# Tuning an antibody against a YdhG-like protein

Target, a YdhG-like domain-containing protein from Erysipelotrichales: MWQCPKCKRVFKRKNQSHYCGEKPTTIDEYIARQEKEIQPLLIELKDIINKAIPEAKATIAWGMPTWKNNDNIIHFAVNKNDISLYPGKEAVLFFHDHLSDYKVHNGVIKILFTQPLSEKLITKIAKWCYLQDINQE

Starting antibody Fv: VH: EVQLVQSGAEVKKPGSSVKVSCKASGYLSIVDLISWVRQAPGQGLEWMGEIDPSDGITYYAQKFQGRVTITADESTSTAYMELSSLRSEDTAVYYCARENGFLLAFDYWGQGTLVTVSS VL: NFMLTQPHSVSESPGKTVTISCTRSSGNIKSSSVQWYQQRPGSAPTTVIYRNSNRFSGVPDRFSGSIDSSSNSASLTISGLKTEDEADYYCQSDDQSTDEIVFGGGTKLTVL

Modelled complex:
Amino acid sequence: MWQCPKCKRVFKRKNQSHYCGEKPTTIDEYIARQEKEIQPLLIELKDIINKAIPEAKATIAWGMPTWKNNDNIIHFAVNKNDISLYPGKEAVLFFHDHLSDYKVHNGVIKILFTQPLSEKLITKIAKWCYLQDINQE
Amino acid sequence: EVQLVQSGAEVKKPGSSVKVSCKASGYLSIVDLISWVRQAPGQGLEWMGEIDPSDGITYYAQKFQGRVTITADESTSTAYMELSSLRSEDTAVYYCARENGFLLAFDYWGQGTLVTVSS
Amino acid sequence: NFMLTQPHSVSESPGKTVTISCTRSSGNIKSSSVQWYQQRPGSAPTTVIYRNSNRFSGVPDRFSGSIDSSSNSASLTISGLKTEDEADYYCQSDDQSTDEIVFGGGTKLTVL
């Protein structure tokens, strides 16, 4: 085990080759690195999730905007033409009859940049995920 | 196990406002919403708006935007719907209903409040 | 918003089967779940079907709900009709583009 002295990531081999750039440490830093045109949409998504689950910690995990309490609750990531929302497989199964307008793959919901965000649906998904997390206590 | 009890019938003049209360007896989860639905005599159900009682966030039908205000008092477990600038076509029975966040459906309805608008 | 169109009335004899349709005018019927409510005269509505096909607690199994993508519609089917089934029936869905709730116009079921 070797920890890079610069980026602090842990690897199996000493001096293992890797991309050693600084990663964003906050959701706002993550959003600020995205294309200017989509930043308002990402801010809206962040604000919806923050309002839905105010007790969860907003942070970065897996290189993505993440809300965490006991475990990681929900993430999102920006792709070329869409946003991946990661509520987990159980949430996707539960909400399946409200997700037909989205591409859904392996517990991931794809939201096109051209799709309006349903504040109500995103709120329901985030709150549902949070209730699962706190009921594990 | 949840019961929604509404305030009594009201008679109003055109141009005035009405405020109907809906008291929830029983537990509301953070995923539950309270909706207001009206029904004019001999007509169908018409959704007016809803509130998340946990944070006060509201959603309104476009038809009622600017005339309806939905509020909640978490300490008394009571939601309110206020409709302003009343007209005769606002004569209806006004229902509150709980949207159950696990069923994604209205599972409990208040008894209804008749509001009559006449000069 | 889209509209949910129901027949104004349907009638059928006791013991027979009736189907009440609910057609979505724009967008896909599958975009959100469809609920069904029963309303008897002078009473508040009660839940019959939630999330397309699930019976609410205490609803007899002769009530069933379904979705038909090809006609862009939902249906409530009542088999073994009883005179107590005589009521108004409403379908309901969500408009995710506006975050509004939409009811169908209602169907009066008469059991002859």

The site had two main parts. The light chain lay mostly along the target's F94–D101 stretch, largely a loop, while the heavy chain covered a helix bearing target K120, K124 and K127, followed by the hydrophobic W128, Y130 and L131. Residues are numbered sequentially along each chain, not by an antibody scheme. All structures and binding outcomes here were computed, not measured.

## 1. Light-chain K30→L

Light-chain K30 hydrogen-bonded to target S100 through its backbone. Computed against the starting design, K30→L was flat for binding, and lysine stayed. Leucine made the same bond, probably because a backbone contact asks little of the side chain.

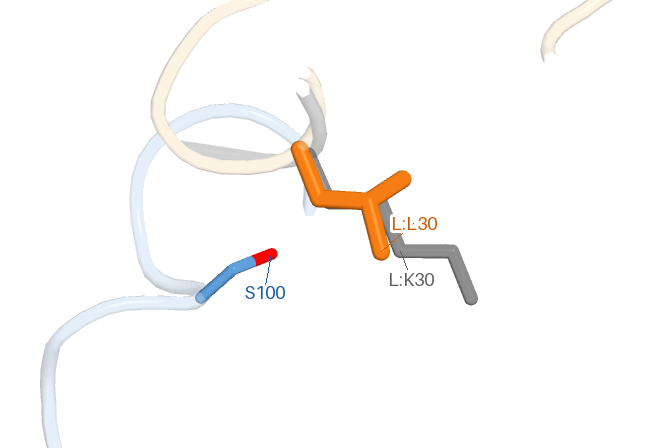
Light-chain K30→L beside target S100, with the old side chain gray, the new one orange and the target blue. In every panel, a dashed line is a polar contact in that particular model; the text goes by what most predictions agree on, which may be fewer bonds.

## 2. Heavy-chain F102→L + light-chain S32→T

Heavy-chain F102 rested against target W128 and L131, while light-chain S32 only grazed target D97 and H98. Together, the replacements rendered the antibody far stickier in the prediction, and this variant became the current lead.

Heavy-chain L102 merely brushed target F94, W128 and L131, but its neighbor L104 gained contact with target F94. Light-chain T32 took over from S33 in packing against target H98, and heavy-chain I30 lost its backbone bond to target K127. Threonine's extra methyl group and the smaller leucine may have improved the fit, though neither could be credited alone.

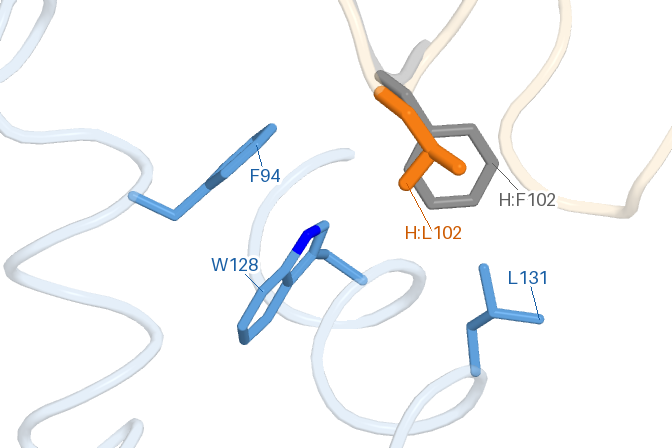
Heavy-chain F102→L with target F94, W128 and L131.

## 3. Light-chain N52→Y

Light-chain N52, in CDR-L2, scarcely reached target D97. The N52→Y variant was a weaker predicted binder than the current lead and was dropped. Tyrosine lay against target D97, and covering a carboxylate with a ring may have cost more in lost hydration than the contact returned.

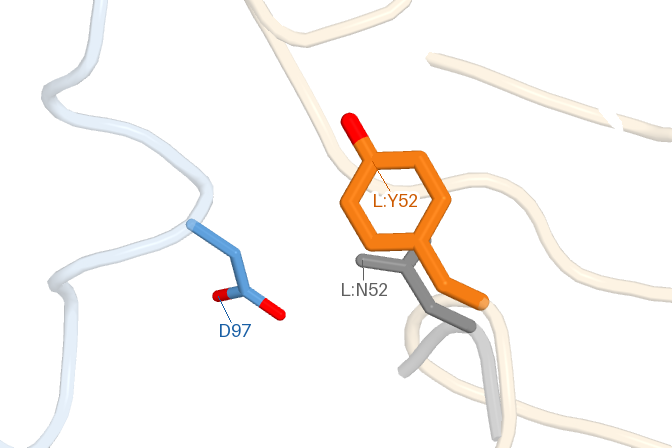
Light-chain N52→Y with target D97.

## 4. Light-chain D94→E + D99→Y

In CDR-L3, light-chain D94 lightly touched target H98 and K124. Light-chain D99 hydrogen-bonded to target S118 and the backbone of E119 and K120, and also leaned on that lysine. The prediction was that this pair greatly weakened binding, so both aspartates stayed.

The variant could not be placed reliably on the target, leaving its contacts unknown. Aspartate suits the exposed backbone amides at the start of a helix, so losing light-chain D99 was a plausible cause, but it was not tested alone.

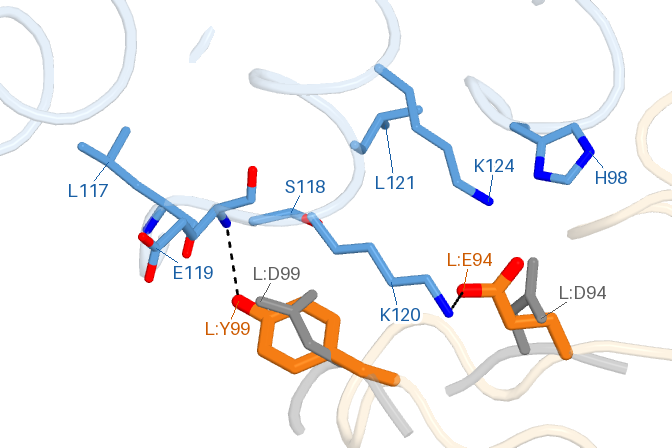
Light-chain D94→E + D99→Y with target H98, L117–L121 and K124.

## 5. Light-chain K30→T + T32→Y

In CDR-L1, light-chain K30 had its backbone bond to target S100, and light-chain T32 sat against target H98. Where both were replaced, modelled affinity slipped, and the current lead stood.

The new residues kept those contacts. Light-chain Y32 added a hydrogen bond to target K124, and light-chain D94 gained a salt bridge to target K120. However, the backbones of light-chain S33 and target D97 lost their hydrogen bond, suggesting a shift in the loop that outweighed the gains.

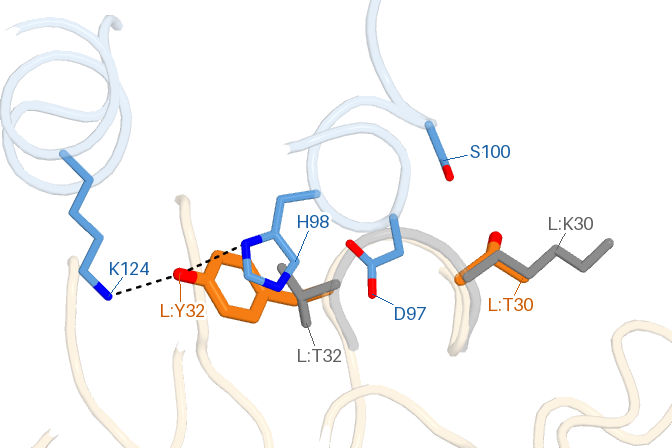
Light-chain K30→T + T32→Y with target D97, H98, S100 and K124.

## 6. Heavy-chain Y59→W

Heavy-chain Y59, in CDR-H2, lay against target E119 and K120. Set against the current lead, the Y59→W variant was predicted to bind tighter and was carried forward. Tryptophan hydrogen-bonded to target E119 and covered K120 and T123. The indole probably helped by combining a hydrogen-bond donor with a broader face that reached the next helical turn.

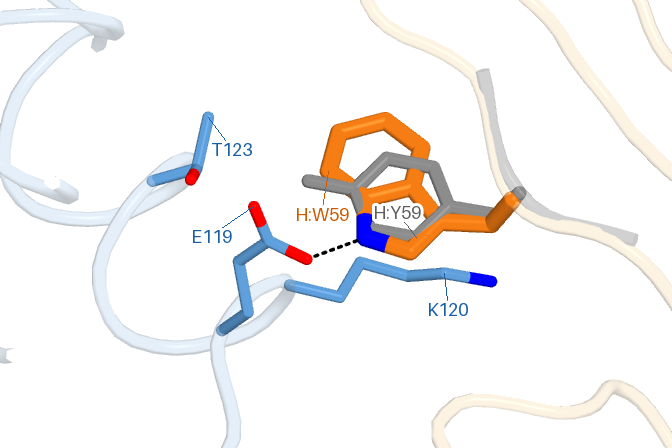
Heavy-chain Y59→W with target E119, K120 and T123.

## 7. Heavy-chain W59→S

Heavy-chain W59 now engaged target E119, K120 and T123. Computed against the current lead, W59→S was strongly negative for binding and was discarded. Serine made only a glancing contact with target K120, apparently being too short to span the patch. New packing between heavy-chain L104 and target H98 did not compensate.

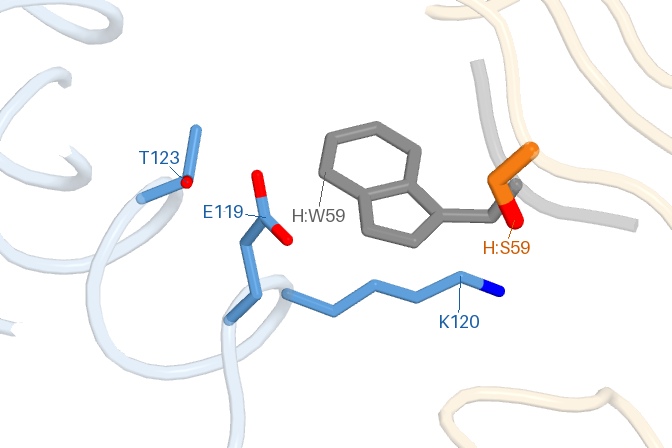
Heavy-chain W59→S with target E119, K120 and T123.

## 8. Heavy-chain L102→W

Heavy-chain L102, in CDR-H3, skimmed target F94, W128 and L131. In the model, L102→W made the antibody less sticky, so leucine remained.

Tryptophan packed against target W128 and L131, and heavy-chain I30 and S54 gained hydrogen bonds to target K127. Meanwhile, heavy-chain W59 traded packing against target T123 for E119. A large ring here may have nudged the heavy chain out of a more favorable position.

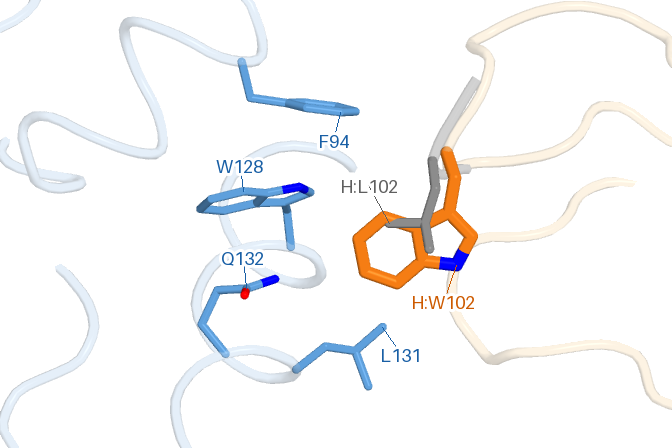
Heavy-chain L102→W with target F94, W128, L131 and Q132.

## 9. Heavy-chain W59→H

Heavy-chain W59 hydrogen-bonded to target E119 and lay across K120 and T123. The W59→H variant was a much weaker predicted binder than the current lead and was set aside.

Histidine hardly reached target E119 and K120. Light-chain D99 lost the bond from its own backbone to target K120, although light-chain D94 gained a salt bridge to target K124. A small, polar aromatic ring seemed unable to stand in for the indole.

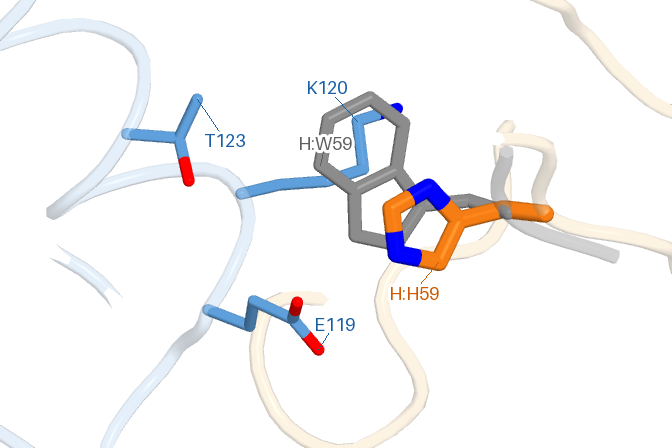
Heavy-chain W59→H with target E119, K120 and T123.

## 10. Light-chain S33→H

Light-chain S33 nestled against target D97, bonded to it backbone to backbone, and hydrogen-bonded to target H98. With S33→H, computed affinity fell sharply, and serine was kept.

Histidine touched both target residues and still bonded to H98, but the backbone pairing vanished, as did the packing of light-chain D99 against target S118. The larger side chain probably held the two backbones apart.

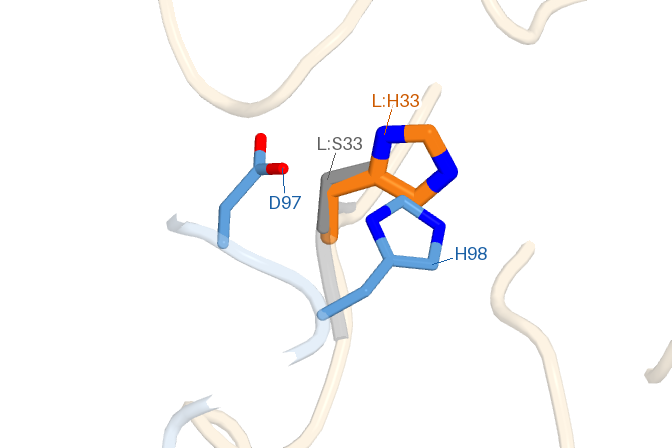
Light-chain S33→H with target D97 and H98.

## 11. Heavy-chain D52→F

Heavy-chain D52, in CDR-H2, formed a salt bridge with target K127. Compared with the current lead, the D52→F variant bound tighter in the prediction and took its place.

Phenylalanine lay against target T123 and K127. Heavy-chain W59 and L104 gained packing against target E119 and H98 respectively, while light-chain S33 lost its hydrogen bond to target H98. Lysine has a long hydrocarbon stem, and covering it may have been worth more than pairing with its charged tip.

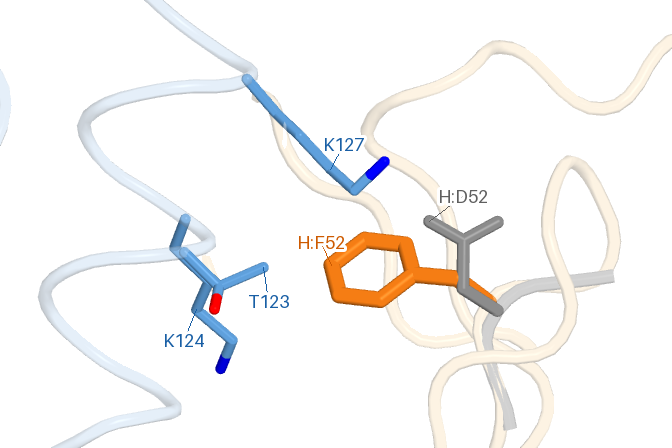
Heavy-chain D52→F with target T123, K124 and K127.

## 12. Heavy-chain E50→I + F52→W

Heavy-chain E50 formed a salt bridge with target K120, and heavy-chain F52 covered target T123 and K127. The computed effect of the pair was negative for binding, and neither replacement was kept.

Tryptophan extended the packing to target K124, but isoleucine found no lasting partner, and heavy-chain W59 lost its hydrogen bond to target E119. The missing salt bridge was a likely cost, though crowding by the larger ring could also have contributed.

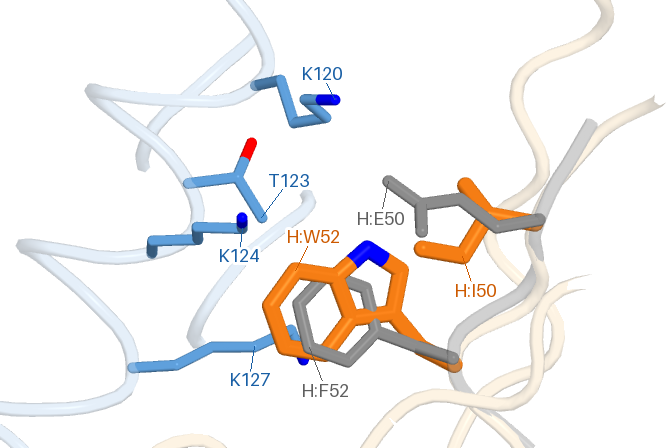
Heavy-chain E50→I + F52→W with target K120, T123, K124 and K127.

## 13. Heavy-chain E50→D

Heavy-chain E50 paired with the charge of target K120. In the model, E50→D left the antibody about as sticky as before, so glutamate stayed. Aspartate preserved the salt bridge, suggesting that charge mattered more here than length.

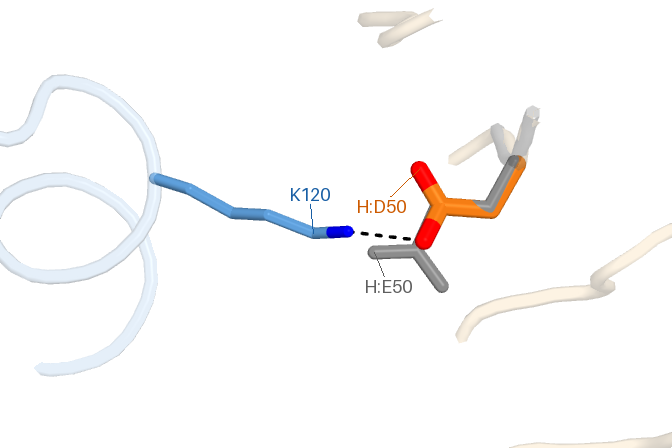
Heavy-chain E50→D with target K120.

## 14. Light-chain T32→Y + S33→Y

Light-chain T32 touched target H98, while light-chain S33 sat against target D97 and paired with its backbone. The double-tyrosine variant was a weaker predicted binder than the current lead and was dropped.

Light-chain Y32 still touched target H98. Light-chain Y33 packed against target D97 and H98 and bonded to the backbone of F94 and H96, and light-chain N52 gained a bond to target D97. Yet the backbone pairing disappeared, light-chain R51 lost its bond to target F94 and salt bridge with D97, and light-chain D99 stopped packing against target S118. The added bulk seemed to displace better contacts than it supplied.

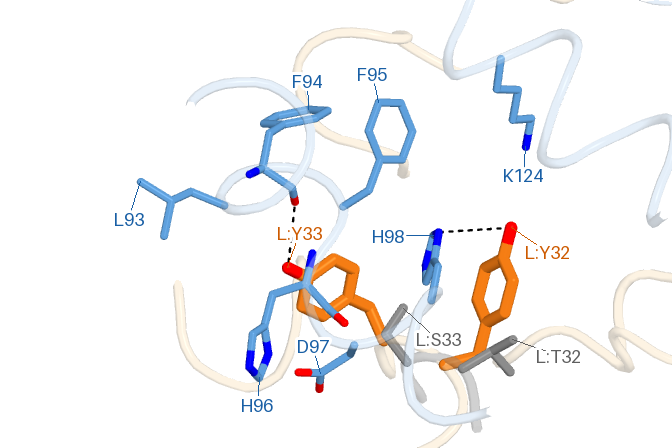
Light-chain T32→Y + S33→Y with target L93–H98 and K124.

## 15. Heavy-chain L102→I + light-chain D94→T

Heavy-chain L102 brushed target F94, W128 and L131, and light-chain D94 grazed target H98. The prediction was that these replacements left binding essentially unchanged, and the current lead stood.

Isoleucine made the same faint contacts, threonine made no consistent ones, and light-chain S31 gained a backbone bond to target S100. Both positions probably tolerated modest changes because neither was tightly engaged.

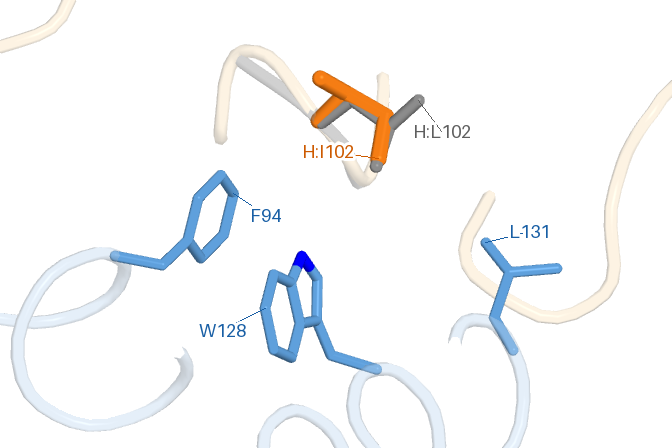
Heavy-chain L102→I with target F94, W128 and L131.

## The resulting design and its lessons

The best design was variant 11: VH: EVQLVQSGAEVKKPGSSVKVSCKASGYLSIVDLISWVRQAPGQGLEWMGEIFPSDGITWYAQKFQGRVTITADESTSTAYMELSSLRSEDTAVYYCARENGLLLAFDYWGQGTLVTVSS VL: NFMLTQPHSVSESPGKTVTISCTRSSGNIKSTSVQWYQQRPGSAPTTVIYRNSNRFSGVPDRFSGSIDSSSNSASLTISGLKTEDEADYYCQSDDQSTDEIVFGGGTKLTVL

It carried heavy-chain D52→F + Y59→W + F102→L and light-chain S32→T. Its predicted binding was far better than that of the starting design, and its interface was modelled with confidence.

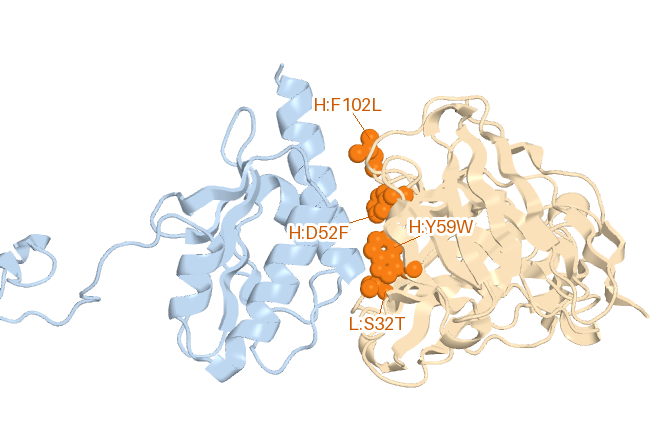
The final complex, with the target pale blue, the antibody pale orange and the changed side chains as orange spheres.

Along the target's E119–K127 helix, the predictions favored aromatic faces backed by acids. Tryptophan was the best residue tried at heavy-chain 59, and phenylalanine beat aspartate at heavy-chain 52. Around them, heavy-chain E50, E99 and D55 formed salt bridges with target K120, K124 and K127 respectively, and light-chain D99 held the start of the helix. At heavy-chain 102, a medium aliphatic side chain appeared preferable to a large ring.

At the target's D97–H98 loop, the predictions favored small residues, with threonine at light-chain 32 and serine at 33 apparently letting the backbones pair. They argued against bulky rings there or at light-chain 52, against shrinking heavy-chain W59 and, less certainly, against removing the acids at heavy-chain 50 and light-chain 99. Extra contacts alone were a poor guide, since several variants gained them while losing predicted affinity.